Side-chain replacements in a minibinder for an Mth938-like protein

The target is an Mth938-like domain-containing protein from Sphingomonadales.

Target sequence: MRPSPSRIEGRTADGWVVAGRLYRPALLLTQAFAGTLPRLDFAALESVQLPELEGVELLLLGTGDTLRRPPMAFTEALRPRGWRVEPMDSASAARTFNVLAAEERLVGALIL

Starting binder sequence: RQYRERFDDDDAYAVFSDERLPDGRLYRFLFFVPPDAPDEVTVPALYFDRDRRFVGRADVRVIREGGEWRIFRIRLLR

Backbone model:
Amino acid sequence: MRPSPSRIEGRTADGWVVAGRLYRPALLLTQAFAGTLPRLDFAALESVQLPELEGVELLLLGTGDTLRRPPMAFTEALRPRGWRVEPMDSASAARTFNVLAAEERLVGALIL
Amino acid sequence: RQYRERFDDDDAYAVFSDERLPDGRLYRFLFFVPPDAPDEVTVPALYFDRDRRFVGRADVRVIREGGEWRIFRIRLLR
């Protein structure tokens, strides 16, 4: 049995650790998906296109070392798929994701 | 329920609290309290309905009593 890739195990200088793998520069994680988005930094959120993923009603947005408000365009682009965005600093996003995913909630994380 | 949730290099208490709101329904609130927080503090929370669906954000005023954190004031955010 392979463990689920849904837990964020830590942060290193080389990226976010999920199931022993490194994801950089950004981590996109749901119960069924783990991957990176190339060249995604905070400024690129205005125009990023995220894959359509199942099992998400709440997207935790880790905005880096501190909370930064994402551009309105980011949040509005996700509204039609029913994804509500909650920004927070990246460590808080990781902790919140781990807790909520363990409760089998419909949560995803995009962590910078 | 309340337990320490460690990520990276800090301990925070993860707290789930079931609260009845004025509509008469129970909701589950999730908040984190930093290890060096004062005994009374306001922290952000997320809350979920009985079907486990995300409802929204809140600011919760919490107090440490007897080694546990309890909500005594809720301000729902939209």
């Amino acid at each position: 049995m392979r463990p689920s890739p849904s837990r964020i195990e830590g942060r290193t200088a080389d990226g976010w650790v999920v199931a022993g793998r490194l994801y950089r520069p950004a981590l996109l994680l749901t119960q069924a998906f783990a991957g990176t988005l190339p060249r995604l930094d905070f400024a690129a959120l205005e125009s990023v296109q995220l894959p359509e993923l199942e099992g998400v009603e709440l997207l935790l947005l880790g905005t880096g070392d501190t909370l930064r408000r994402p551009p309105m365009a980011f949040t509005e682009a996700l509204r039609p798929r029913g994804w509500r965005v909650e920004p927070m600093d990246s460590a808080s996003a990781a902790r919140t994701f781990n807790v909520l995913a363990a409760e089998e909630r419909l949560v995803g994380a995009l962590i910078l | 329920r309340q337990y320490r949730e460690r990520f990276d290099d800090d301990d925070a208490y993860a707290v789930f609290s079931d609260e009845r709101l004025p509509d008469g329904r129970l909701y589950r609130f999730l908040f984190f309290v930093p290890p060096d927080a004062p005994d009374e503090v306001t922290v952000p929370a997320l809350y979920f309905d009985r079907d486990r669906r995300f409802v929204g954000r809140a600011d919760v005023r919490v107090i440490r009593e007897g080694g546990e954190w309890r909500i005594f004031r809720i301000r729902l955010l939209r």

All structures and binding effects here are computed estimates that await experimental confirmation.

Step 1 makes p.Phe16Lys, p.Leu30Met, p.Phe54Asn and p.Arg57Tyr in the starting binder, the initial template. Predicted binding falls sharply, and no reliable complex emerges. In the template, Phe16 and Leu30 cover target Val99, Phe54 lies against target Leu58, and Arg57 pairs with target Glu86. Lost nonpolar packing and charge pairing may both contribute.

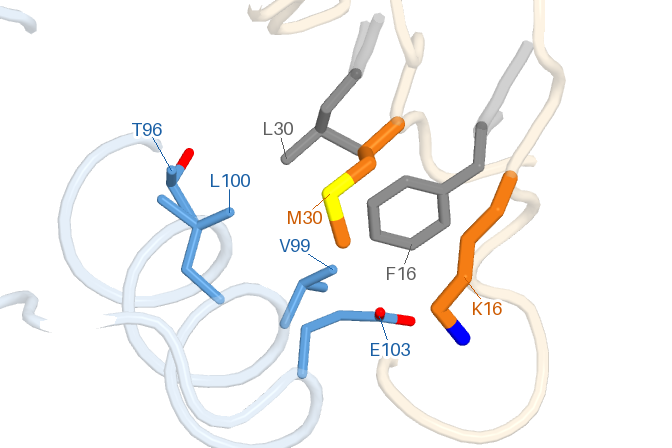
p.Leu30Met and p.Phe16Lys near target Thr96, Val99, Leu100 and Glu103, with old side chains gray, new ones orange and target residues blue. Throughout, dashed lines are the polar contacts of just the one model drawn; the text follows the consensus of the predictions, so the two can differ.

Step 2, placing p.Tyr3Phe, p.Leu46Gly, p.Arg53Trp and p.Phe54Ala in the template, shifts predicted binding very unfavorably. The binder's placement becomes uncertain. Glycine and alanine remove side chains that rested on target Glu86, a plausible but unisolated cause.

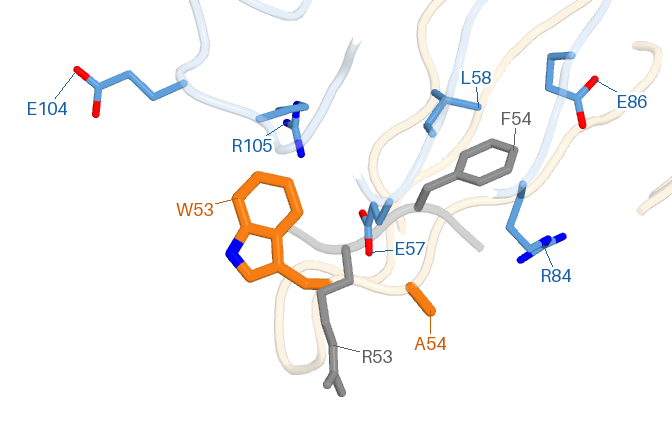
p.Phe54Ala and p.Arg53Trp, overlaid on the earlier pose, near target Glu57, Leu58, Arg84 and Glu86.

In step 3, with p.Val55Asn, predicted binding is essentially unaffected. This strand position hydrogen-bonds to target Arg84 through its backbone, which asparagine does as valine did. The template keeps valine.

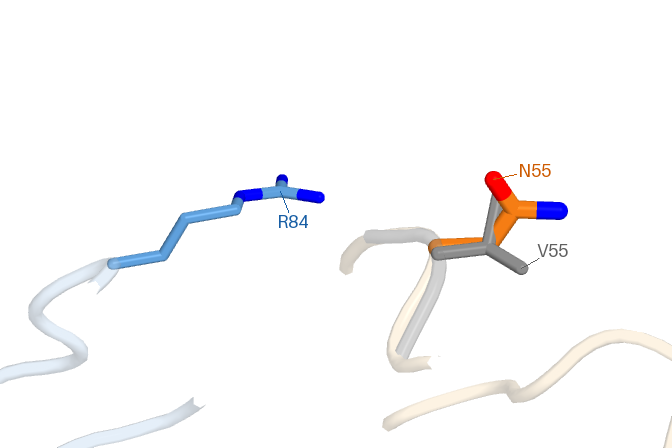
p.Val55Asn beside target Arg84.

Under p.Val55Ile, in step 4, predicted affinity holds steady, and valine again stays. The backbone bond to target Arg84 persists. Since polar and nonpolar replacements behave alike, the side chain probably matters little here.

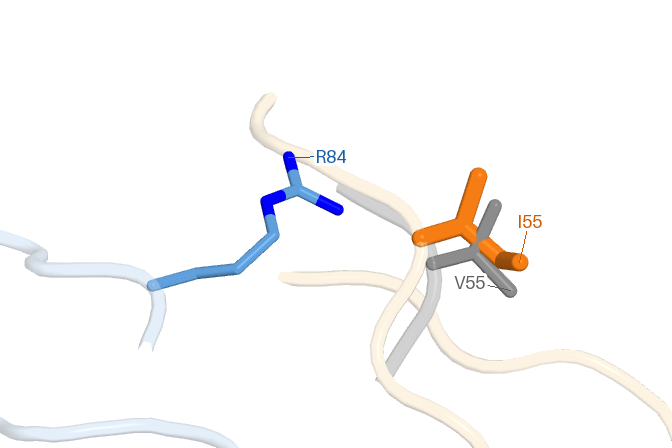
p.Val55Ile beside target Arg84.

Step 5 combines p.Leu46Arg, p.Val55Leu, p.Arg57Ser and p.Glu65Asp, and predicted binding goes down. Arg46 forms a salt bridge to target Glu86, but Ser57 gives one up, and binder Phe54 loses its backbone bond to target Glu57. The relocated charge apparently does not make up for the losses.

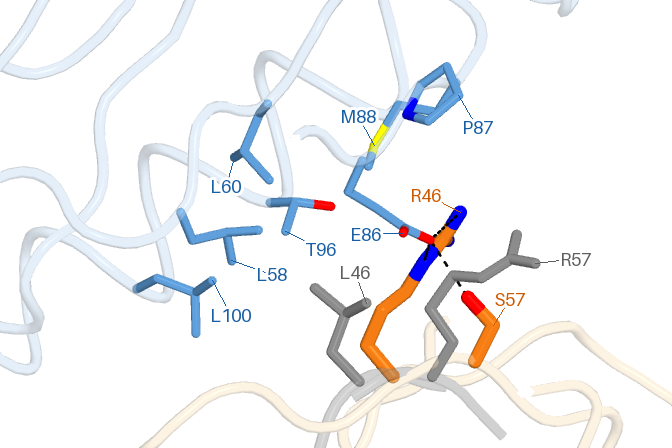
p.Leu46Arg and p.Arg57Ser around target Leu58, Leu60 and Glu86.

In step 6, p.Gly56Lys shifts predicted binding strongly for the worse, leaving no dependable pose. Binder Gly56 lies on a strand, just within reach of target Arg84. A long, positive side chain may crowd this spot or repel the arginine.

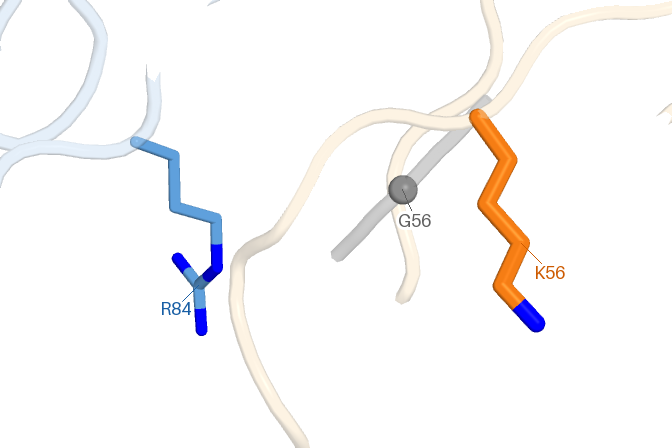
p.Gly56Lys beside target Arg84.

With p.Phe54Tyr, in step 7, predicted binding improves. The binder's loop ring still packs on target Leu58, Arg84 and Glu86, and now also on Glu57. It gains a hydrogen bond to target Glu86, presumably through the new hydroxyl, and a backbone bond to target Arg84. Tyrosine seems to suit a nonpolar patch bordered by charges, and this variant becomes the template.

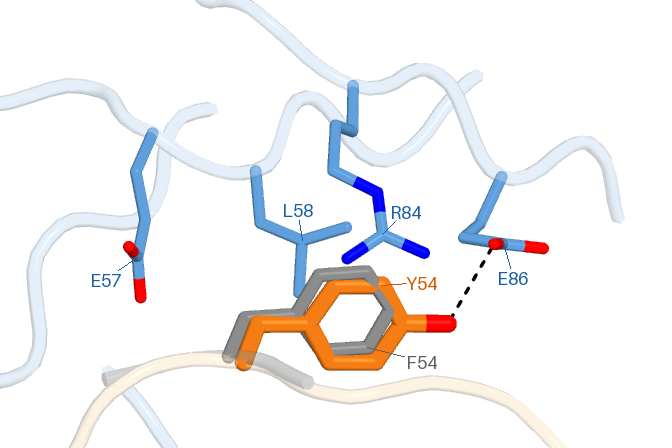
p.Phe54Tyr among target Glu57, Leu58, Arg84 and Glu86.

Under p.Tyr3Arg, p.Ala12Val, p.Tyr54Leu and p.Val55Leu, in step 8, predicted affinity drops steeply. Leu54 retains much of the packing but none of tyrosine's hydrogen bonds, while Arg3 only grazes target Val99, where Tyr3 packed. Either loss could contribute.

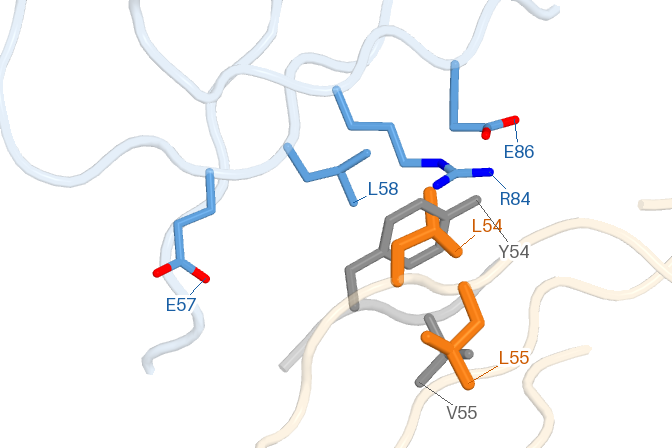
p.Tyr54Leu and p.Val55Leu near target Glu57, Leu58, Arg84 and Glu86.

Step 9 introduces p.Tyr3Trp, p.Ala14Leu, p.Phe16Met and p.Arg28Lys, and predicted binding goes far down. Trp3, Leu14 and Met16 all pack on target Val99, but binder Glu5 and Phe32 lose touch with it. Added bulk around this helix residue may displace existing partners, although the contacts hardly explain so large a decline.

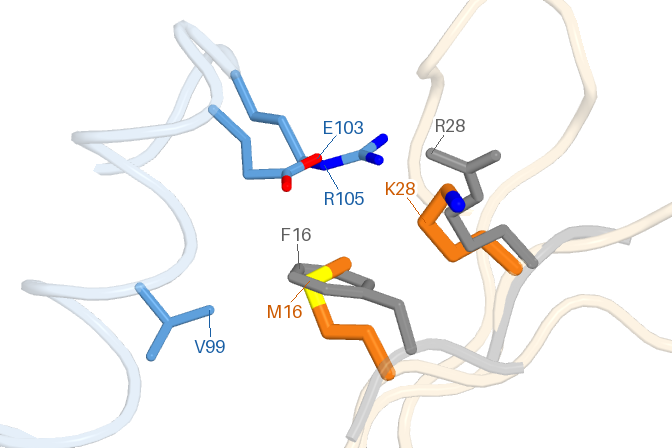
p.Phe16Met and p.Arg28Lys near target Val99, Glu103 and Arg105.

In step 10, p.Tyr3Phe, p.Asp8Pro, p.Phe32Tyr and p.Arg52Leu shift predicted binding heavily downward. No convincing complex forms. Binder loop residues Asp8 and Arg52 had hydrogen-bonded to the backbone of target Arg11 and Glu103, respectively, and nonpolar side chains cannot do so. Tyr32 also brings a hydroxyl to where phenylalanine covered target Arg95, Thr96 and Val99.

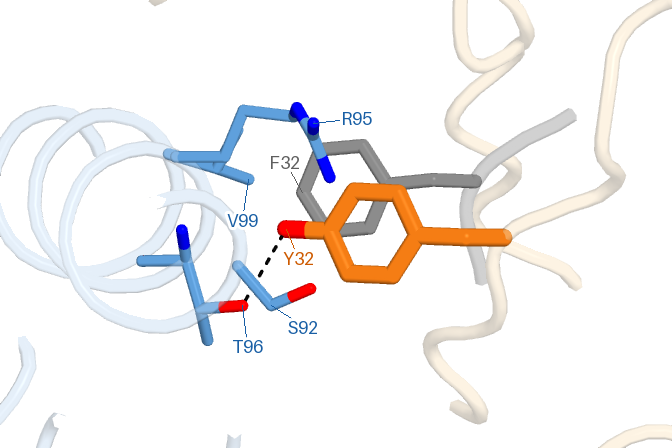
p.Phe32Tyr near target Arg95, Thr96 and Val99.

With p.Leu46Met and p.Phe48Leu, in step 11, predicted binding suffers badly. Met46 packs on target Glu86 and Leu100, but Leu48 loses the ring's hold on target Leu100 and Arg105. Leucine is probably too short, though neither replacement is tested alone.

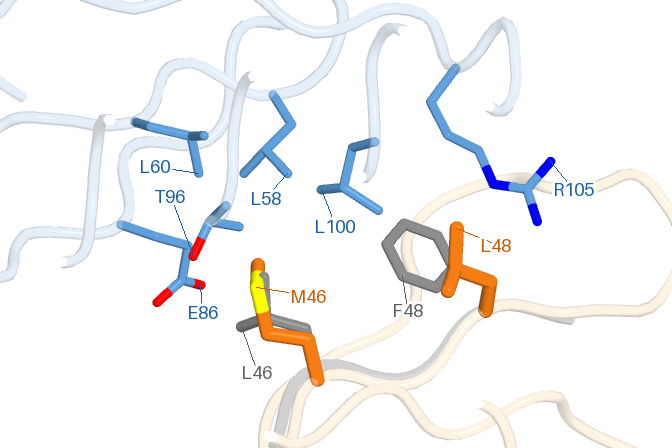
p.Leu46Met and p.Phe48Leu near target Glu86, Leu100 and Arg105.

Under p.Phe7Trp and p.Ala12Gly, in step 12, predicted affinity goes down. Binder Phe7 nestles among target Ile8, Gly10, Arg11, Trp16 and Ala94. Tryptophan trades Ile8, Arg11 and Trp16 for Ala91 and Arg95 on the target helix, while Gly12 loses alanine's contact with target Arg95. The larger ring may fit this pocket less well.

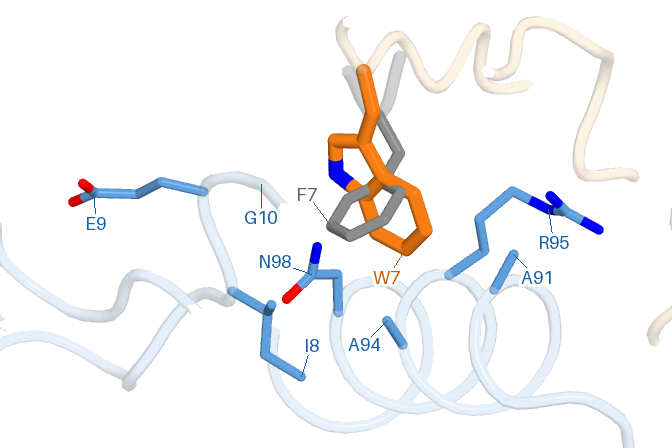
p.Phe7Trp near target Ile8, Gly10, Ala91, Ala94 and Arg95.

Step 13 makes p.Phe7Arg, p.Asp8Tyr, p.Gly56Ile and p.Arg57Asn, and predicted binding plunges. The pose is unresolved. The set puts a charge in place of the pocket-filling ring, removes the salt-bridge partner of target Glu86 and enlarges binder position 56, so several causes are plausible.

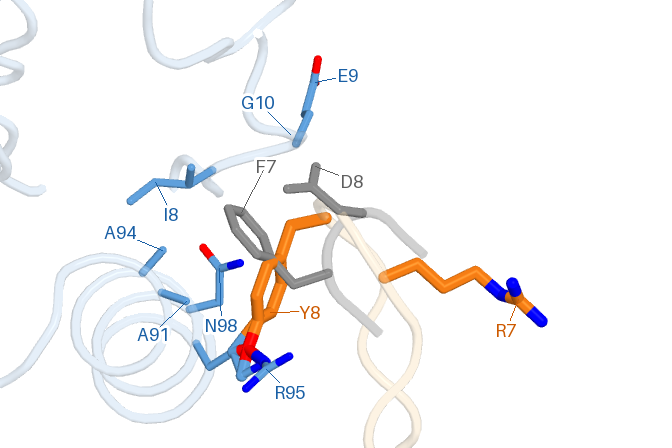
p.Phe7Arg and p.Asp8Tyr near target Ile8, Gly10, Ala94 and Arg95.

Step 14, placing p.Ala12Asp and p.Arg25Leu in the template, shifts predicted binding favorably, and both are carried forward. Neither new strand residue touches the target steadily, so the contacts offer no direct explanation. The binder's first strand does rearrange: Arg1 reaches target Thr12, Val17 and Gly20, while Glu5 leaves target Arg7 and Val99.

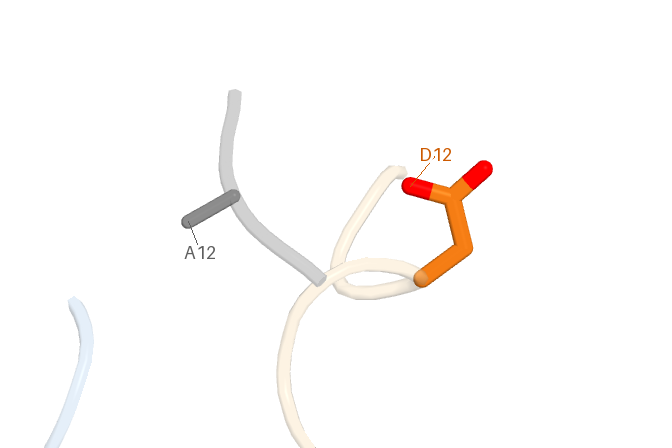
p.Ala12Asp, with the old binder overlaid on the new pose and no target residue close enough to draw.

In step 15, with p.Glu5Gln and p.Asp8Thr, predicted binding is practically unaffected, and the template stands. Gln5 keeps a backbone bond to target Arg11 but loses glutamate's salt bridge to target Arg95, suggesting that this bridge is dispensable. Thr8, like Asp8 in this template, only brushes target Arg7.

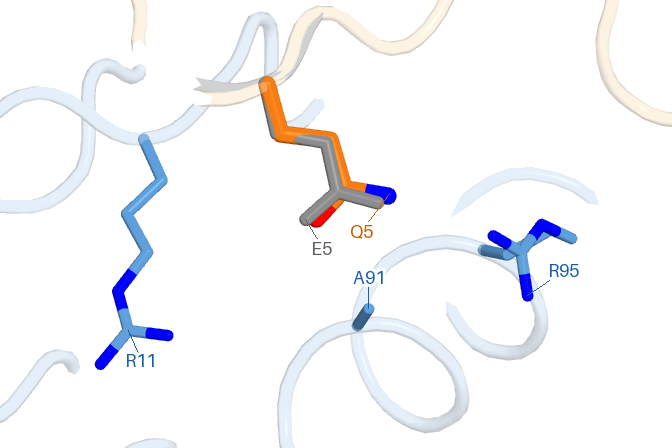
p.Glu5Gln near target Arg11, Ala91 and Arg95.

Under p.Tyr3Glu, p.Arg50Asp, p.Tyr54Ala and p.Val55Leu, in step 16, predicted affinity falls steeply, with no trustworthy pose. Binder Tyr3 had packed on target Gly10, Thr12 and Val17. Losing this ring along with Tyr54, the partner of target Leu58 and Glu86, probably weakens separate parts of the interface.

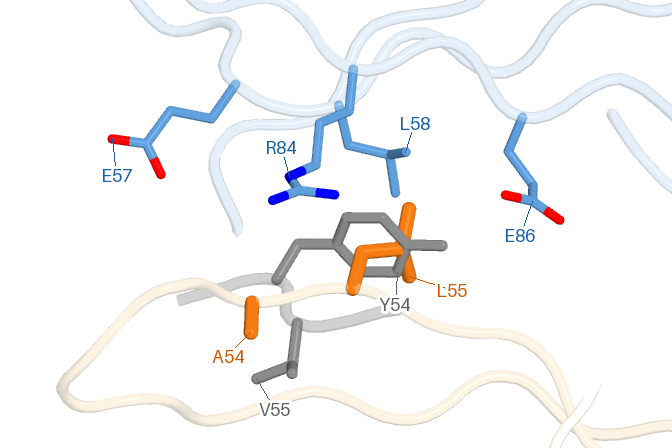
p.Tyr54Ala and p.Val55Leu near target Glu57, Leu58, Arg84 and Glu86.

Step 17 brings p.Glu5Ile, p.Asp9Gly, p.Pro35Val and p.Arg50Glu, and predicted binding goes up, making this variant the template. Ile5 gives up its bonds to target Arg11 and Arg95 and skims target Val99, while the other new residues, all in loops, make no lasting contact. Binder Arg1 switches to a salt bridge with target Glu103, and binder Asp8 settles against target Arg11 and Ala91. The benefit may be indirect and cannot be assigned to one replacement.

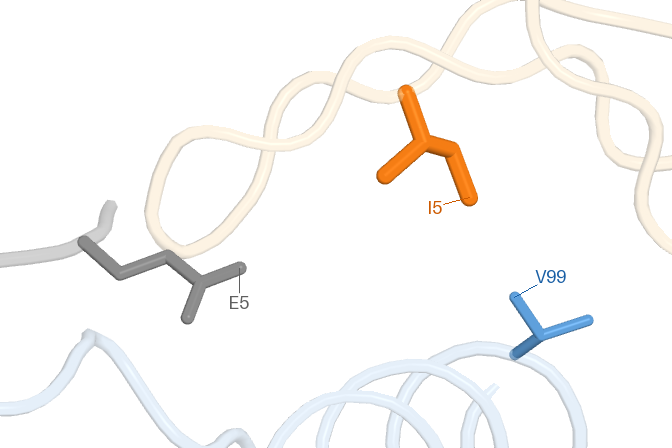
p.Glu5Ile near target Val99, with the old binder overlaid on the new pose.

In step 18, p.Arg78Asn leaves predicted binding about where it was and is not retained. Neither side chain at the binder's C terminus engages the target steadily, which fits the lack of effect.

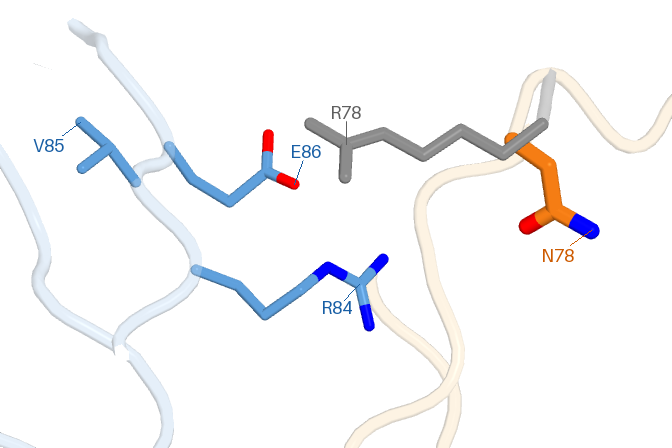
p.Arg78Asn with target Arg84, Val85 and Glu86.

With p.Phe7Leu, p.Ala14Arg, p.Phe48Arg and p.Tyr54Asn, in step 19, predicted binding suffers greatly, and no credible complex remains. The binder loses the rings that met target Trp16, Leu100 and Leu58, and Arg48 may also repel target Arg105. Their separate effects are unknown.

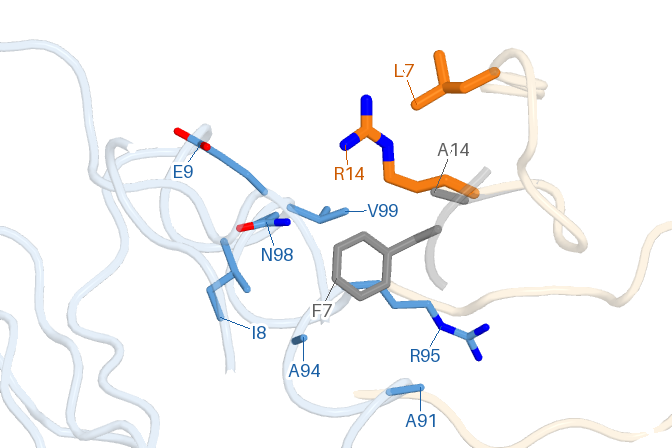
p.Phe7Leu and p.Ala14Arg, overlaid on the earlier pose, near target Ile8, Ala94, Arg95 and Val99.

The best design overall is the template from step 17, which has a confidently modelled interface and is predicted to bind far better than the start. It carries p.Glu5Ile, p.Asp9Gly, p.Ala12Asp, p.Arg25Leu, p.Pro35Val, p.Arg50Glu and p.Phe54Tyr.

Final binder sequence: RQYRIRFDGDDDYAVFSDERLPDGLLYRFLFFVPVDAPDEVTVPALYFDEDRRYVGRADVRVIREGGEWRIFRIRLLR

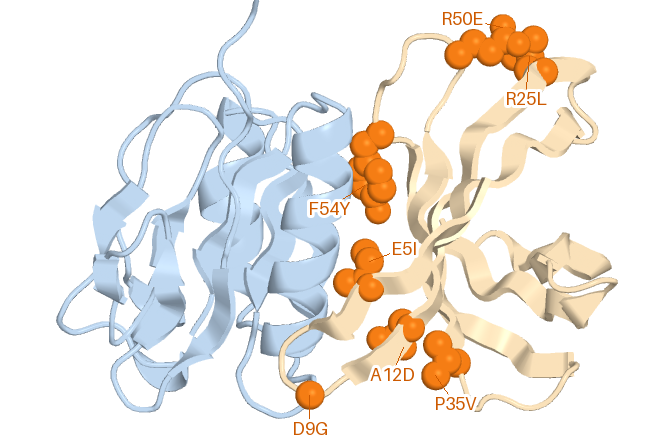
The final complex, with the target pale blue, the binder pale orange and side chains that differ from the start as orange spheres.

The predictions favor a binder that lays nonpolar side chains over the target's helix and neighboring strands. Binder Phe7 fills the pocket at target Ile8, Trp16 and Ala94, while binder Phe16, Leu30, Phe32 and Phe48 cover target Val99 and Leu100 between them. The clearest single preference is tyrosine at binder position 54, which combines packing on target Leu58 with a hydrogen bond to target Glu86.

Around this core, the favored design pairs opposite charges: binder Arg57 with target Glu86, binder Arg1 with target Glu103, binder Asp8 with target Arg11, and binder Asp10 and Asp12 with target Arg95. Binder Arg52 bonds to the backbone of target Glu103, and position 55 bonds to target Arg84 through its own backbone, tolerating varied side chains. The predictions argue for keeping glycine at binder position 56 and avoiding lysine there. They also discourage resizing the rings at 7 and 48, removing the ring at 54 and adding bulk around target Val99, although these cautions rest on replacements made in combination.